The target is an anti-sigma factor antagonist from Micromonospora.

Target sequence: MTQGEDDRFHVRLRVADDVAELRAVGEIDIATVGAFRAALWAAPARPVLRLDLSGVQVLSAAGVRALVAAHLRVRARGGELVVVDPDPVVARVLRATGLHRIIAVRHGDAPVEVTYRPLAACA

Starting antibody Fv, numbered sequentially along each chain: VH: QVQLVQSGAEVKKPGASVKVSCKAFGYTFTDRAIHWVRQAPGQGLEWVGWIDPESGGTNYAQKFQGRVTMTRDTSISTAYMELSRLRSDDTAVYYCARGISGFATLTIWGQGTMVTVSS VL: DIQMTQSPSSVSASVGDRVTIACRASESVSAYLNWYQQRPGKAPQLLIYAIDILESGVPSRFSGSGSGTDFTLTINSLQPEDFATYYCQQGNKLPVTFGGGTKLEIK

A model of the two together, with the target as the first chain:
Amino acid sequence: MTQGEDDRFHVRLRVADDVAELRAVGEIDIATVGAFRAALWAAPARPVLRLDLSGVQVLSAAGVRALVAAHLRVRARGGELVVVDPDPVVARVLRATGLHRIIAVRHGDAPVEVTYRPLAACA
Amino acid sequence: QVQLVQSGAEVKKPGASVKVSCKAFGYTFTDRAIHWVRQAPGQGLEWVGWIDPESGGTNYAQKFQGRVTMTRDTSISTAYMELSRLRSDDTAVYYCARGISGFATLTIWGQGTMVTVSS
Amino acid sequence: DIQMTQSPSSVSASVGDRVTIACRASESVSAYLNWYQQRPGKAPQLLIYAIDILESGVPSRFSGSGSGTDFTLTINSLQPEDFATYYCQQGNKLPVTFGGGTKLEIK
Repeated sequence: MTQGEDDRFHVRLRVADDVAELRAVGEIDIATVGAFRAALWAAPARPVLRLDLSGVQVLSAAGVRALVAAHLRVRARGGELVVVDPDPVVARVLRATGLHRIIAVRHGDAPVEVTYRPLAACA
Repeated sequence: QVQLVQSGAEVKKPGASVKVSCKAFGYTFTDRAIHWVRQAPGQGLEWVGWIDPESGGTNYAQKFQGRVTMTRDTSISTAYMELSRLRSDDTAVYYCARGISGFATLTIWGQGTMVTVSS
Repeated sequence: DIQMTQSPSSVSASVGDRVTIACRASESVSAYLNWYQQRPGKAPQLLIYAIDILESGVPSRFSGSGSGTDFTLTINSLQPEDFATYYCQQGNKLPVTFGGGTKLEIK
């Protein structure tokens, strides 16, 4: 298989007044982590950055480091990074690395209804 | 809050069809799969199938193939399960549940819809 | 299909007891093993996912363990609200399959 980032990884951003939601899909490894990091940095500052990892099946050490860096950056901007509905494999990586103790992980606790603005609508 | 709200109980005769609805609240409906699981009185849980609300794509358990149809209406955040050619052993509570993926964790469950099939 | 075998089918226990419920899969389910609690007359609720991760709001007296094909739910120091039916479930392959359930009754 041709292993371009689009074939193995893509990301969608939705923005509301109090929350930015970034949904990642695919594999996060050394080949794709650049795209993941760029998307995390492009998210506008909001009180909450919701990172939906339900479609991510691989989170490598490089992905873990990107997630830590994003957590620190979001906190420095006065917000909170929240991982939402991680795939079981990713959830175990977060547990094994201890990140679950410093980054909130939720399902069933989904935030109140928000109005999302699709990325295309922002153009 | 995040919840799934199902239509009311149904009583049907053998050979009829039933259509159960499941309305989603508190999250983006197209972001998560909707699974259907049934439970006959006093029995365990049995997976019926799932739908991807974004694409409308479905996957059904083999025993229901040809008798079940799962659909959705994204404009009202509602999923549907229709079961045809009902028989007495289809008597069960039918649940909808929100999944993380097509065969992963069922995080939120509807309240259930009792379907009774009797002469 | 992956068959999920759960034992025991029922157990009678007292408040304060420790209870262990076993679940065996007919083939490896990787990390896609979940546990649900179903109180009488209610829908199931997610209790544990990814083998041993507690869902938010679940008390620490619940724990999961296991790997591959053999899994265990443990309840330490039973409370009155824990008397329910418990199901294991695999999500590794379609069709999604559940264990037969374990009914936990007050002695």

All structures and binding effects described here are computed predictions; none has been measured.

## Candidate 1

As a variant of the starting design, H:S101H with H:F103N and L:Y49F is predicted to be a far stronger binder (H: and L: mark the heavy and light chains; target residues have no prefix). In CDR-H3, H:F103 has no steady partner, whereas the asparagine hydrogen-bonds to D87 and rests against P88. H:H101 only grazes the target. In the framework, L:F49 keeps the tyrosine's contact with target H107 and adds A91, while L:I53 loses R92. A donor for the D87 carboxylate is a plausible gain, although the three effects cannot be separated. This becomes the running best.

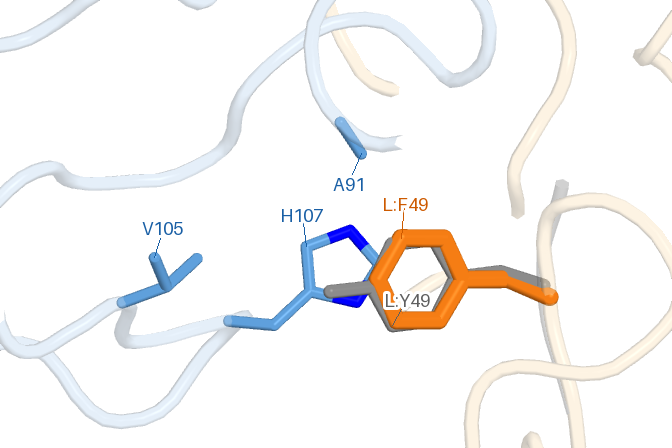
L:Y49F beside target A91, V105 and H107, with the old side chain gray, the new one orange and target residues blue. Throughout, dashed lines are the polar contacts of just the one model drawn; the text follows the consensus of the predictions, so the two can differ.

## Candidate 2

Given H:H101S, H:N103T and L:F49Y, the variant is expected to fall far short of the running best. No reliable complex emerges, so its contacts cannot be read. Two mutations restore starting residues, and the third replaces the asparagine bonded to D87. Threonine is also polar, but may be too short to stand in. All three are dropped.

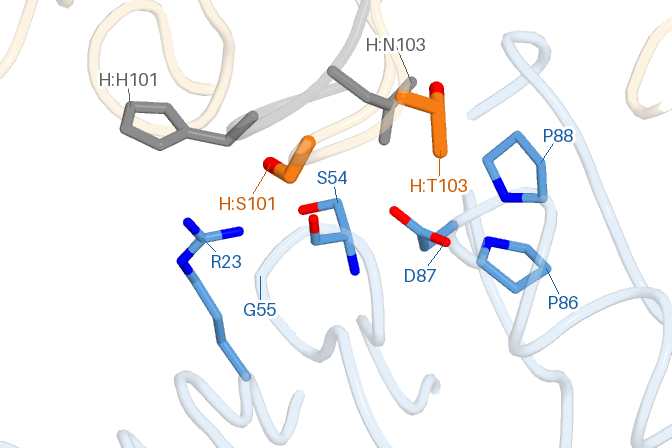
H:H101S and H:N103T overlaid on the earlier pose, near R23, S54, D87 and P88.

## Candidate 3

Predicted binding with H:R32Y worsens sharply. This CDR-H1 arginine forms salt bridges with D52 and D85 and hydrogen-bonds to S54, despite lying near the like-charged R23. With tyrosine, the model finds no convincing placement for the antibody. As the only mutation, it accounts for the loss, probably because a neutral ring cannot balance the carboxylates. The arginine stays.

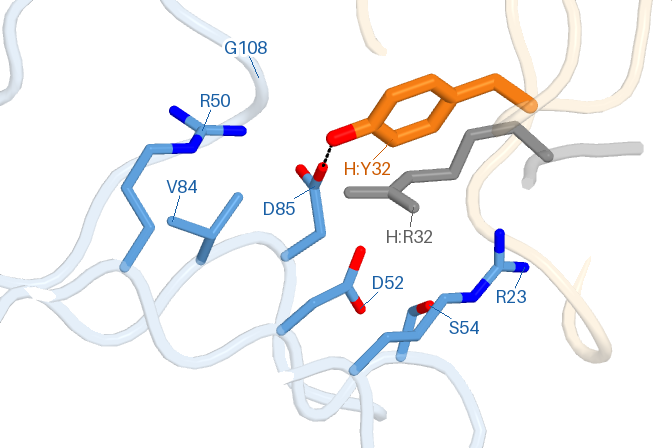
H:R32Y among R23, D52, S54 and D85.

## Candidate 4

When L:I51Y, L:D52Y and L:E55N are modeled, the complex is strongly destabilized. In the running best's CDR-L2, L:D52 pairs with R92 and R95 on a target helix, L:E55 hydrogen-bonds to target H107, and L:I51 just brushes R92. The variant has no trustworthy pose and is set aside. Removing an acid from this basic patch is a likely cost, and the tyrosines may also crowd it.

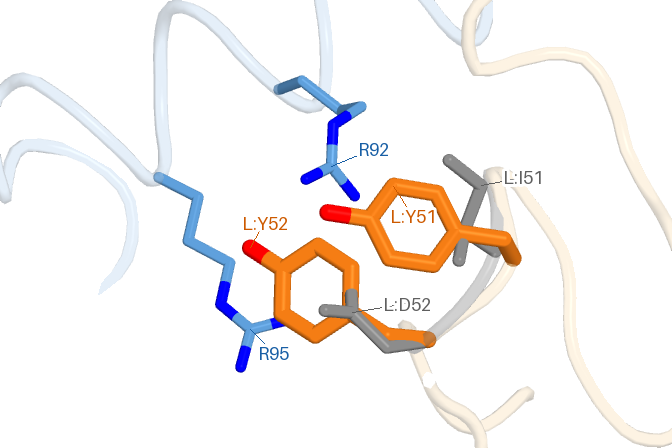
L:D52Y and L:I51Y laid onto the earlier pose, beside R92 and R95.

## Candidate 5

In this model, H:N103G, L:Y32W and L:S56R appear to leave the antibody much worse at binding. Both H:N103 and L:Y32, in CDR-L1, hydrogen-bond to D87, while L:S56 has no steady contact. Glycine removes the amide and tryptophan lacks the hydroxyl, so D87 may lose both partners, though the new geometry is too uncertain to tell. The running best stands.

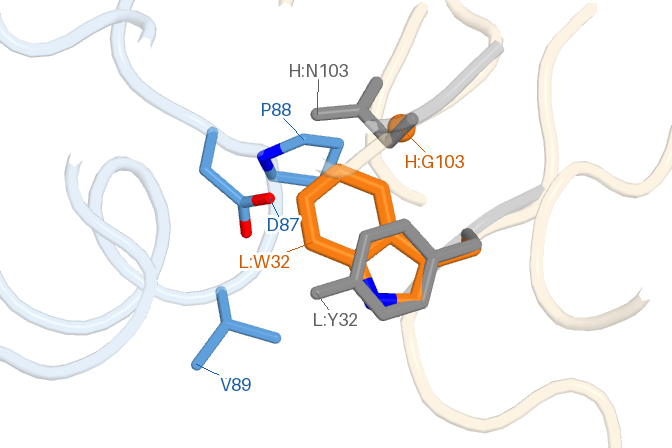
L:Y32W and H:N103G superposed on the earlier pose, with D87, P88 and V89.

## Candidate 6

As a variant of the running best, H:R32I with L:F49L and L:S56T is predicted to be a much weaker binder. Isoleucine cannot reproduce the salt bridges to D52 and D85, and leucine replaces the ring lying against target A91 and H107. L:S56 has no lasting contact to lose. The complex is poorly defined, but candidate 3 makes the missing arginine the chief suspect. Nothing is kept.

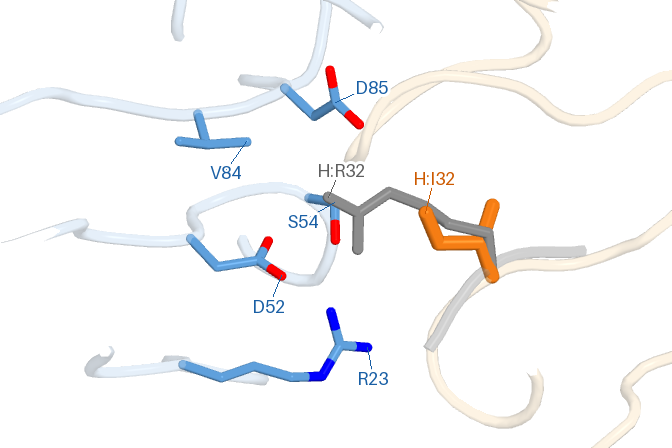
H:R32I overlaid on the earlier pose, near D52, S54 and D85.

## Candidate 7

Given H:R32Y, H:I100Y and L:F49Y, the variant is expected to bind far less well than the running best. H:I100 ordinarily sits against target S54, D85 and H107, and L:F49 against A91 and H107. No dependable pose shows where the tyrosines go. Since H:R32Y is damaging alone, this discarded candidate says little about the other two mutations.

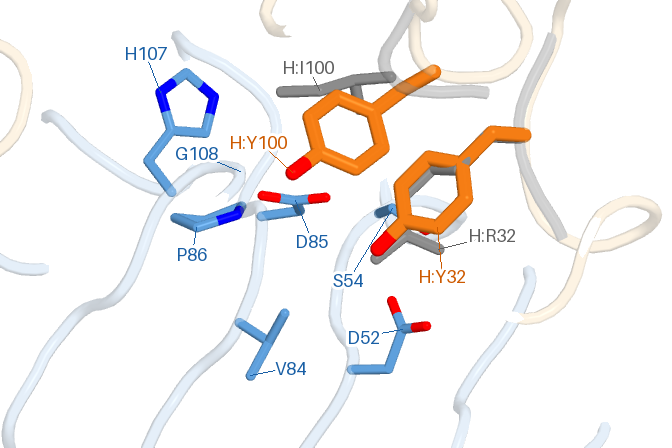
H:R32Y and H:I100Y laid onto the earlier pose, with target D52, S54, D85 and H107.

## Candidate 8

Computed binding with H:G26L improves. The CDR-H1 glycine makes no steady contact, whereas leucine reaches E113 in a loop toward the target's C terminus. Elsewhere, L:A31 loses its contact with R92. Leucine cannot pair with glutamate's charge, so the benefit probably comes from covering more surface, perhaps the aliphatic part of that side chain. H:G26L joins the running best.

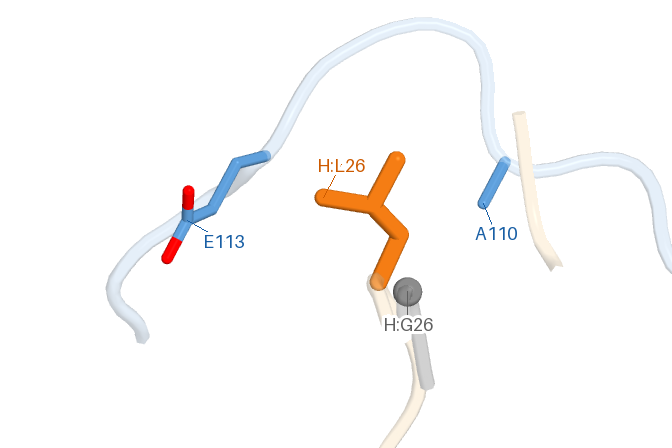
H:G26L beside A110 and E113.

## Candidate 9

When H:R32Y, H:H101T and H:N103D are modeled, the complex is severely destabilized, with no credible pose. H:H101 only skims S54 and Q57, so it has little to lose. Aspartate at H:103 would turn a donor to D87 into a like charge, but losing H:R32 could explain the result by itself. The variant is dropped.

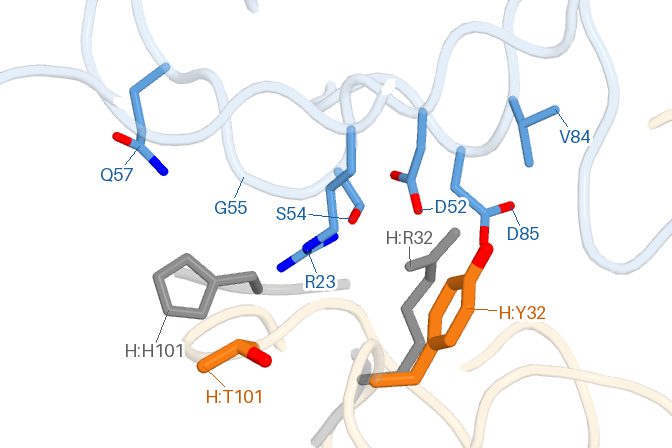
H:R32Y and H:H101T superposed on the earlier pose, near D52, S54, Q57 and D85.

## Candidate 10

In this model, H:I100T, H:H101S and H:G102K appear to leave the antibody better at binding. Contact moves along CDR-H3: H:T100 gives up isoleucine's packing against S54 and D85, merely grazing S54, and H:S101 loses histidine's light touch. Meanwhile H:K102 lies against Q57, which glycine did not engage, and L:A31 picks up V89. The new contacts may outweigh the old, though no single mutation can be credited. All three are carried forward.

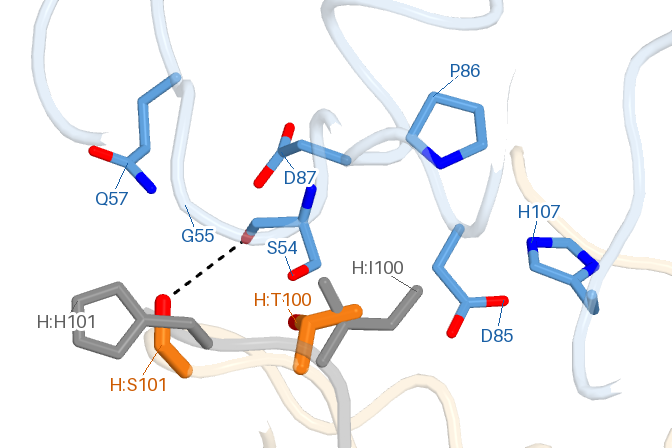
H:I100T and H:H101S near S54, Q57 and D85.

## Candidate 11

As a variant of the running best, H:L26F with H:T28A and L:D52S is predicted to be a weaker binder. H:F26 meets P111 instead of E113, and H:A28 loses threonine's hydrogen bond to R14. L:S52 offers a hydrogen bond to R92 in place of salt bridges to R92 and R95. L:I53 gains R95, while H:V2 loses A110. Poorer pairing with the target's arginines is a reasonable explanation, and the mutations are left behind.

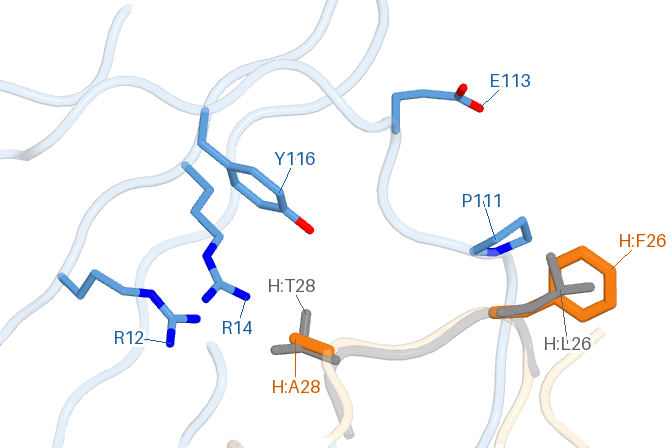
H:L26F and H:T28A with R14, P111 and E113.

## Candidate 12

Given H:R98K, L:Y32R and L:A50G, the variant is expected to roughly equal the running best in binding. H:K98 preserves the salt bridge to D85 and adds a hydrogen bond to the backbone of target H107. L:R32 trades tyrosine's hydrogen bond to D87 for a salt bridge, keeping P88 but losing V89. L:G50 retains the backbone hydrogen bond to R92 without alanine's packing, and L:A31 lets go of P88 and V89. Polar gains may offset the lost packing. The running best is unchanged.

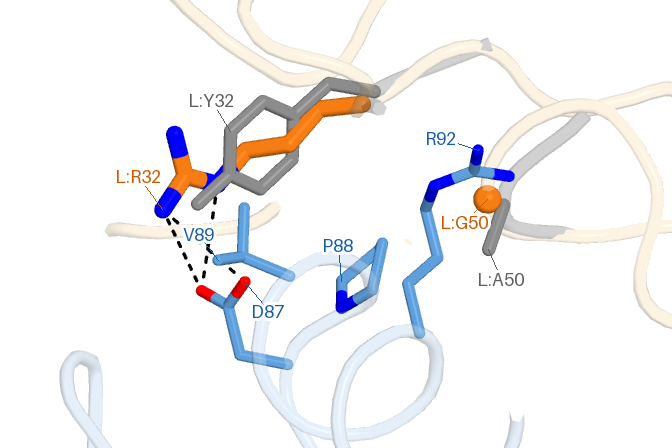
L:Y32R and L:A50G beside D87, P88, V89 and R92.

## Candidate 13

Predicted binding with H:T28D, H:N103Y and H:T105F worsens greatly. H:D28 converts a hydrogen bond with R14 into a salt bridge, and H:F105 leans on target H107 where threonine only brushed P88. However, H:Y103 loses the hydrogen bond to D87, and H:V2 loses G108. The D87 bond may matter more than the gains, although the contacts hardly explain so large a drop. None is retained.

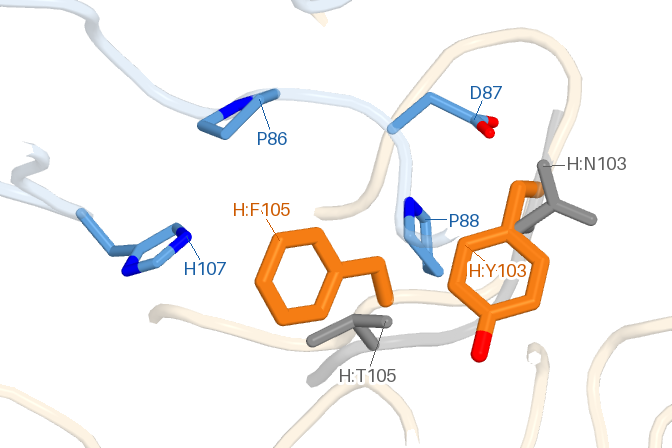
H:T105F and H:N103Y near target D87, P88 and H107.

## Candidate 14

When H:K102S, L:Y32L and L:A50D are modeled, the complex is heavily destabilized, and the antibody shifts on the target. L:L32 keeps P88 but loses D87 and V89. L:D50 gives up P88 and R92 for a backbone hydrogen bond to R95, and H:S102 bonds to D87 instead of touching Q57. The heavy chain gains D109 but loses packing against G108, A110 and E113. Disturbing the light chain's fit on the helix may drive the shift. This variant is discarded.

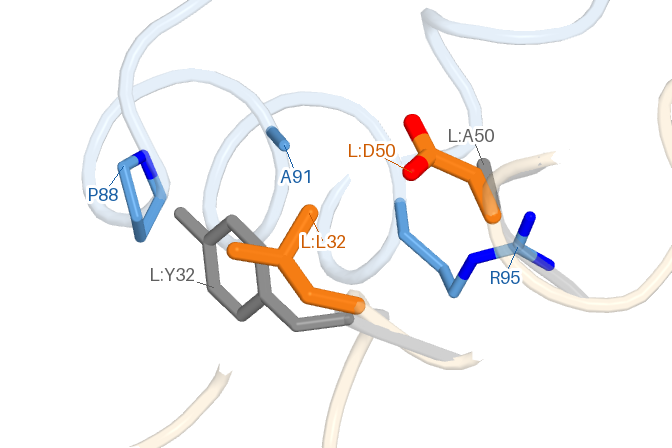
L:Y32L and L:A50D near P88, A91 and R95, with the old binder laid onto the new pose.

## Candidate 15

In this model, H:R32N, H:R98K and L:A50Y appear to leave the antibody far worse at binding, without a well-defined pose. Asparagine removes the charge facing D52 and D85, and tyrosine may be too large for alanine's place against P88 and R92. H:K98 keeps its D85 salt bridge in candidate 12, making it the least likely culprit. The running best stays.

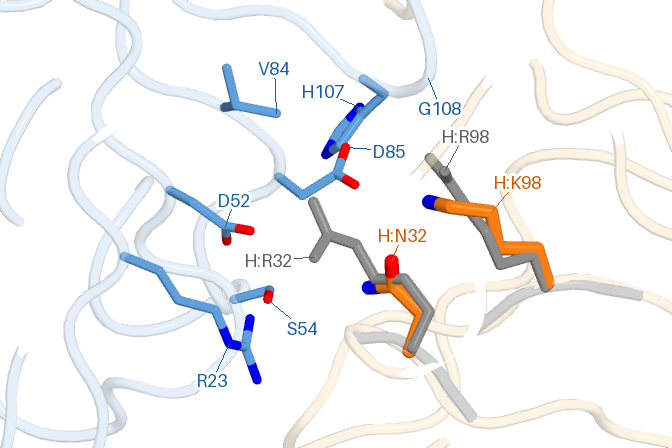
H:R32N and H:R98K overlaid on the earlier pose, with D52, S54 and D85.

## Candidate 16

As a variant of the running best, H:K102S is predicted to be about as effective a binder. Serine replaces lysine's packing against Q57 with a hydrogen bond to the same residue, so positive charge seems unnecessary here. This also points to the light-chain mutations as the likely trouble in candidate 14. The lysine is kept.

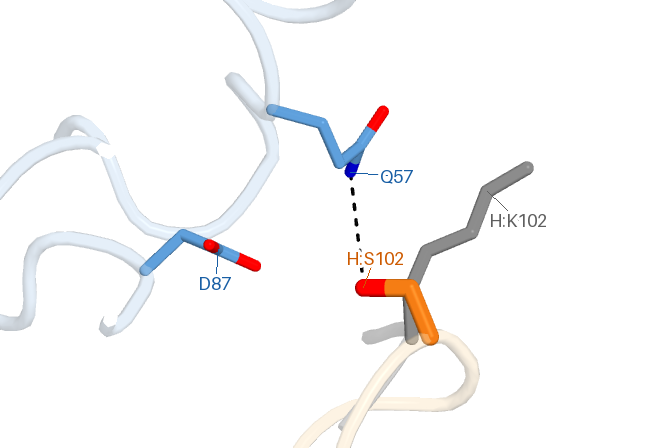
H:K102S beside Q57 and D87.

## Candidate 17

Given H:S101L, H:T107H and L:Y32V, the variant is expected to fall far below the running best in binding. H:L101 finds a new contact at G55, H:H107 adds G108 to threonine's contact with target H107, and H:N103 gains P88. But L:V32 holds only P88, losing D87 and V89, while H:V2 loses G108 and A110 and L:F49 loses A91. As with leucine, an aliphatic residue at L:32 cannot hydrogen-bond to D87, which may contribute. These mutations are not adopted.

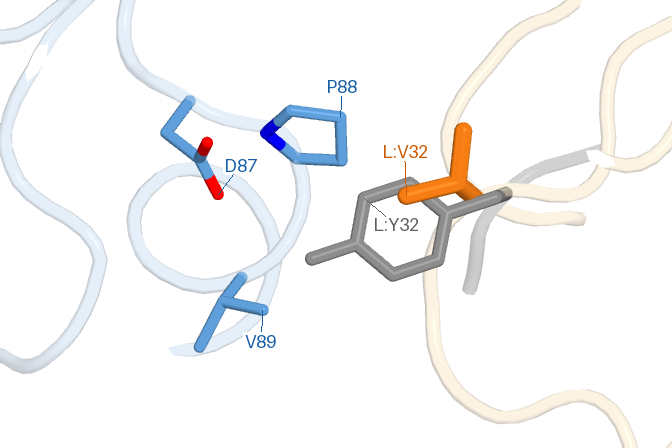
L:Y32V against D87, P88 and V89.

## What the target wants

The best design overall is candidate 10, predicted to bind far better than the start and with a confidently modeled interface. It carries H:G26L, H:I100T, H:G102K, H:F103N and L:Y49F.

Final sequence: VH: QVQLVQSGAEVKKPGASVKVSCKAFLYTFTDRAIHWVRQAPGQGLEWVGWIDPESGGTNYAQKFQGRVTMTRDTSISTAYMELSRLRSDDTAVYYCARGTSKNATLTIWGQGTMVTVSS VL: DIQMTQSPSSVSASVGDRVTIACRASESVSAYLNWYQQRPGKAPQLLIFAIDILESGVPSRFSGSGSGTDFTLTINSLQPEDFATYYCQQGNKLPVTFGGGTKLEIK

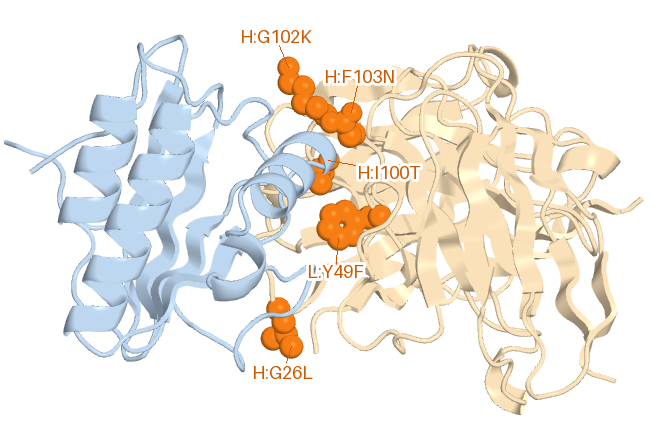
The whole final complex, with the target pale blue, the binder pale orange and side chains that differ from the start as orange spheres.

The predictions favor matching the target's charged patches. The clearest case is arginine at H:32, bridging D52 and D85, supported by a positive residue at H:98. D87 appears to want hydrogen-bond donors: asparagine at H:103 and tyrosine, or possibly arginine, at L:32. Aspartate at L:52 suits R92 and R95. These preferences beyond H:32 rest on combined mutations, and H:D31, which pairs with R12 and R23, is never varied.

Around this polar center, the predictions favor leucine at H:26, phenylalanine at L:49 and a small residue at L:50, while H:102 can meet Q57 with either lysine or serine. They argue against a neutral residue at H:32 and, less directly, against aliphatic residues at L:32, bulk at L:50, or giving up the H:103 amide or the L:52 charge.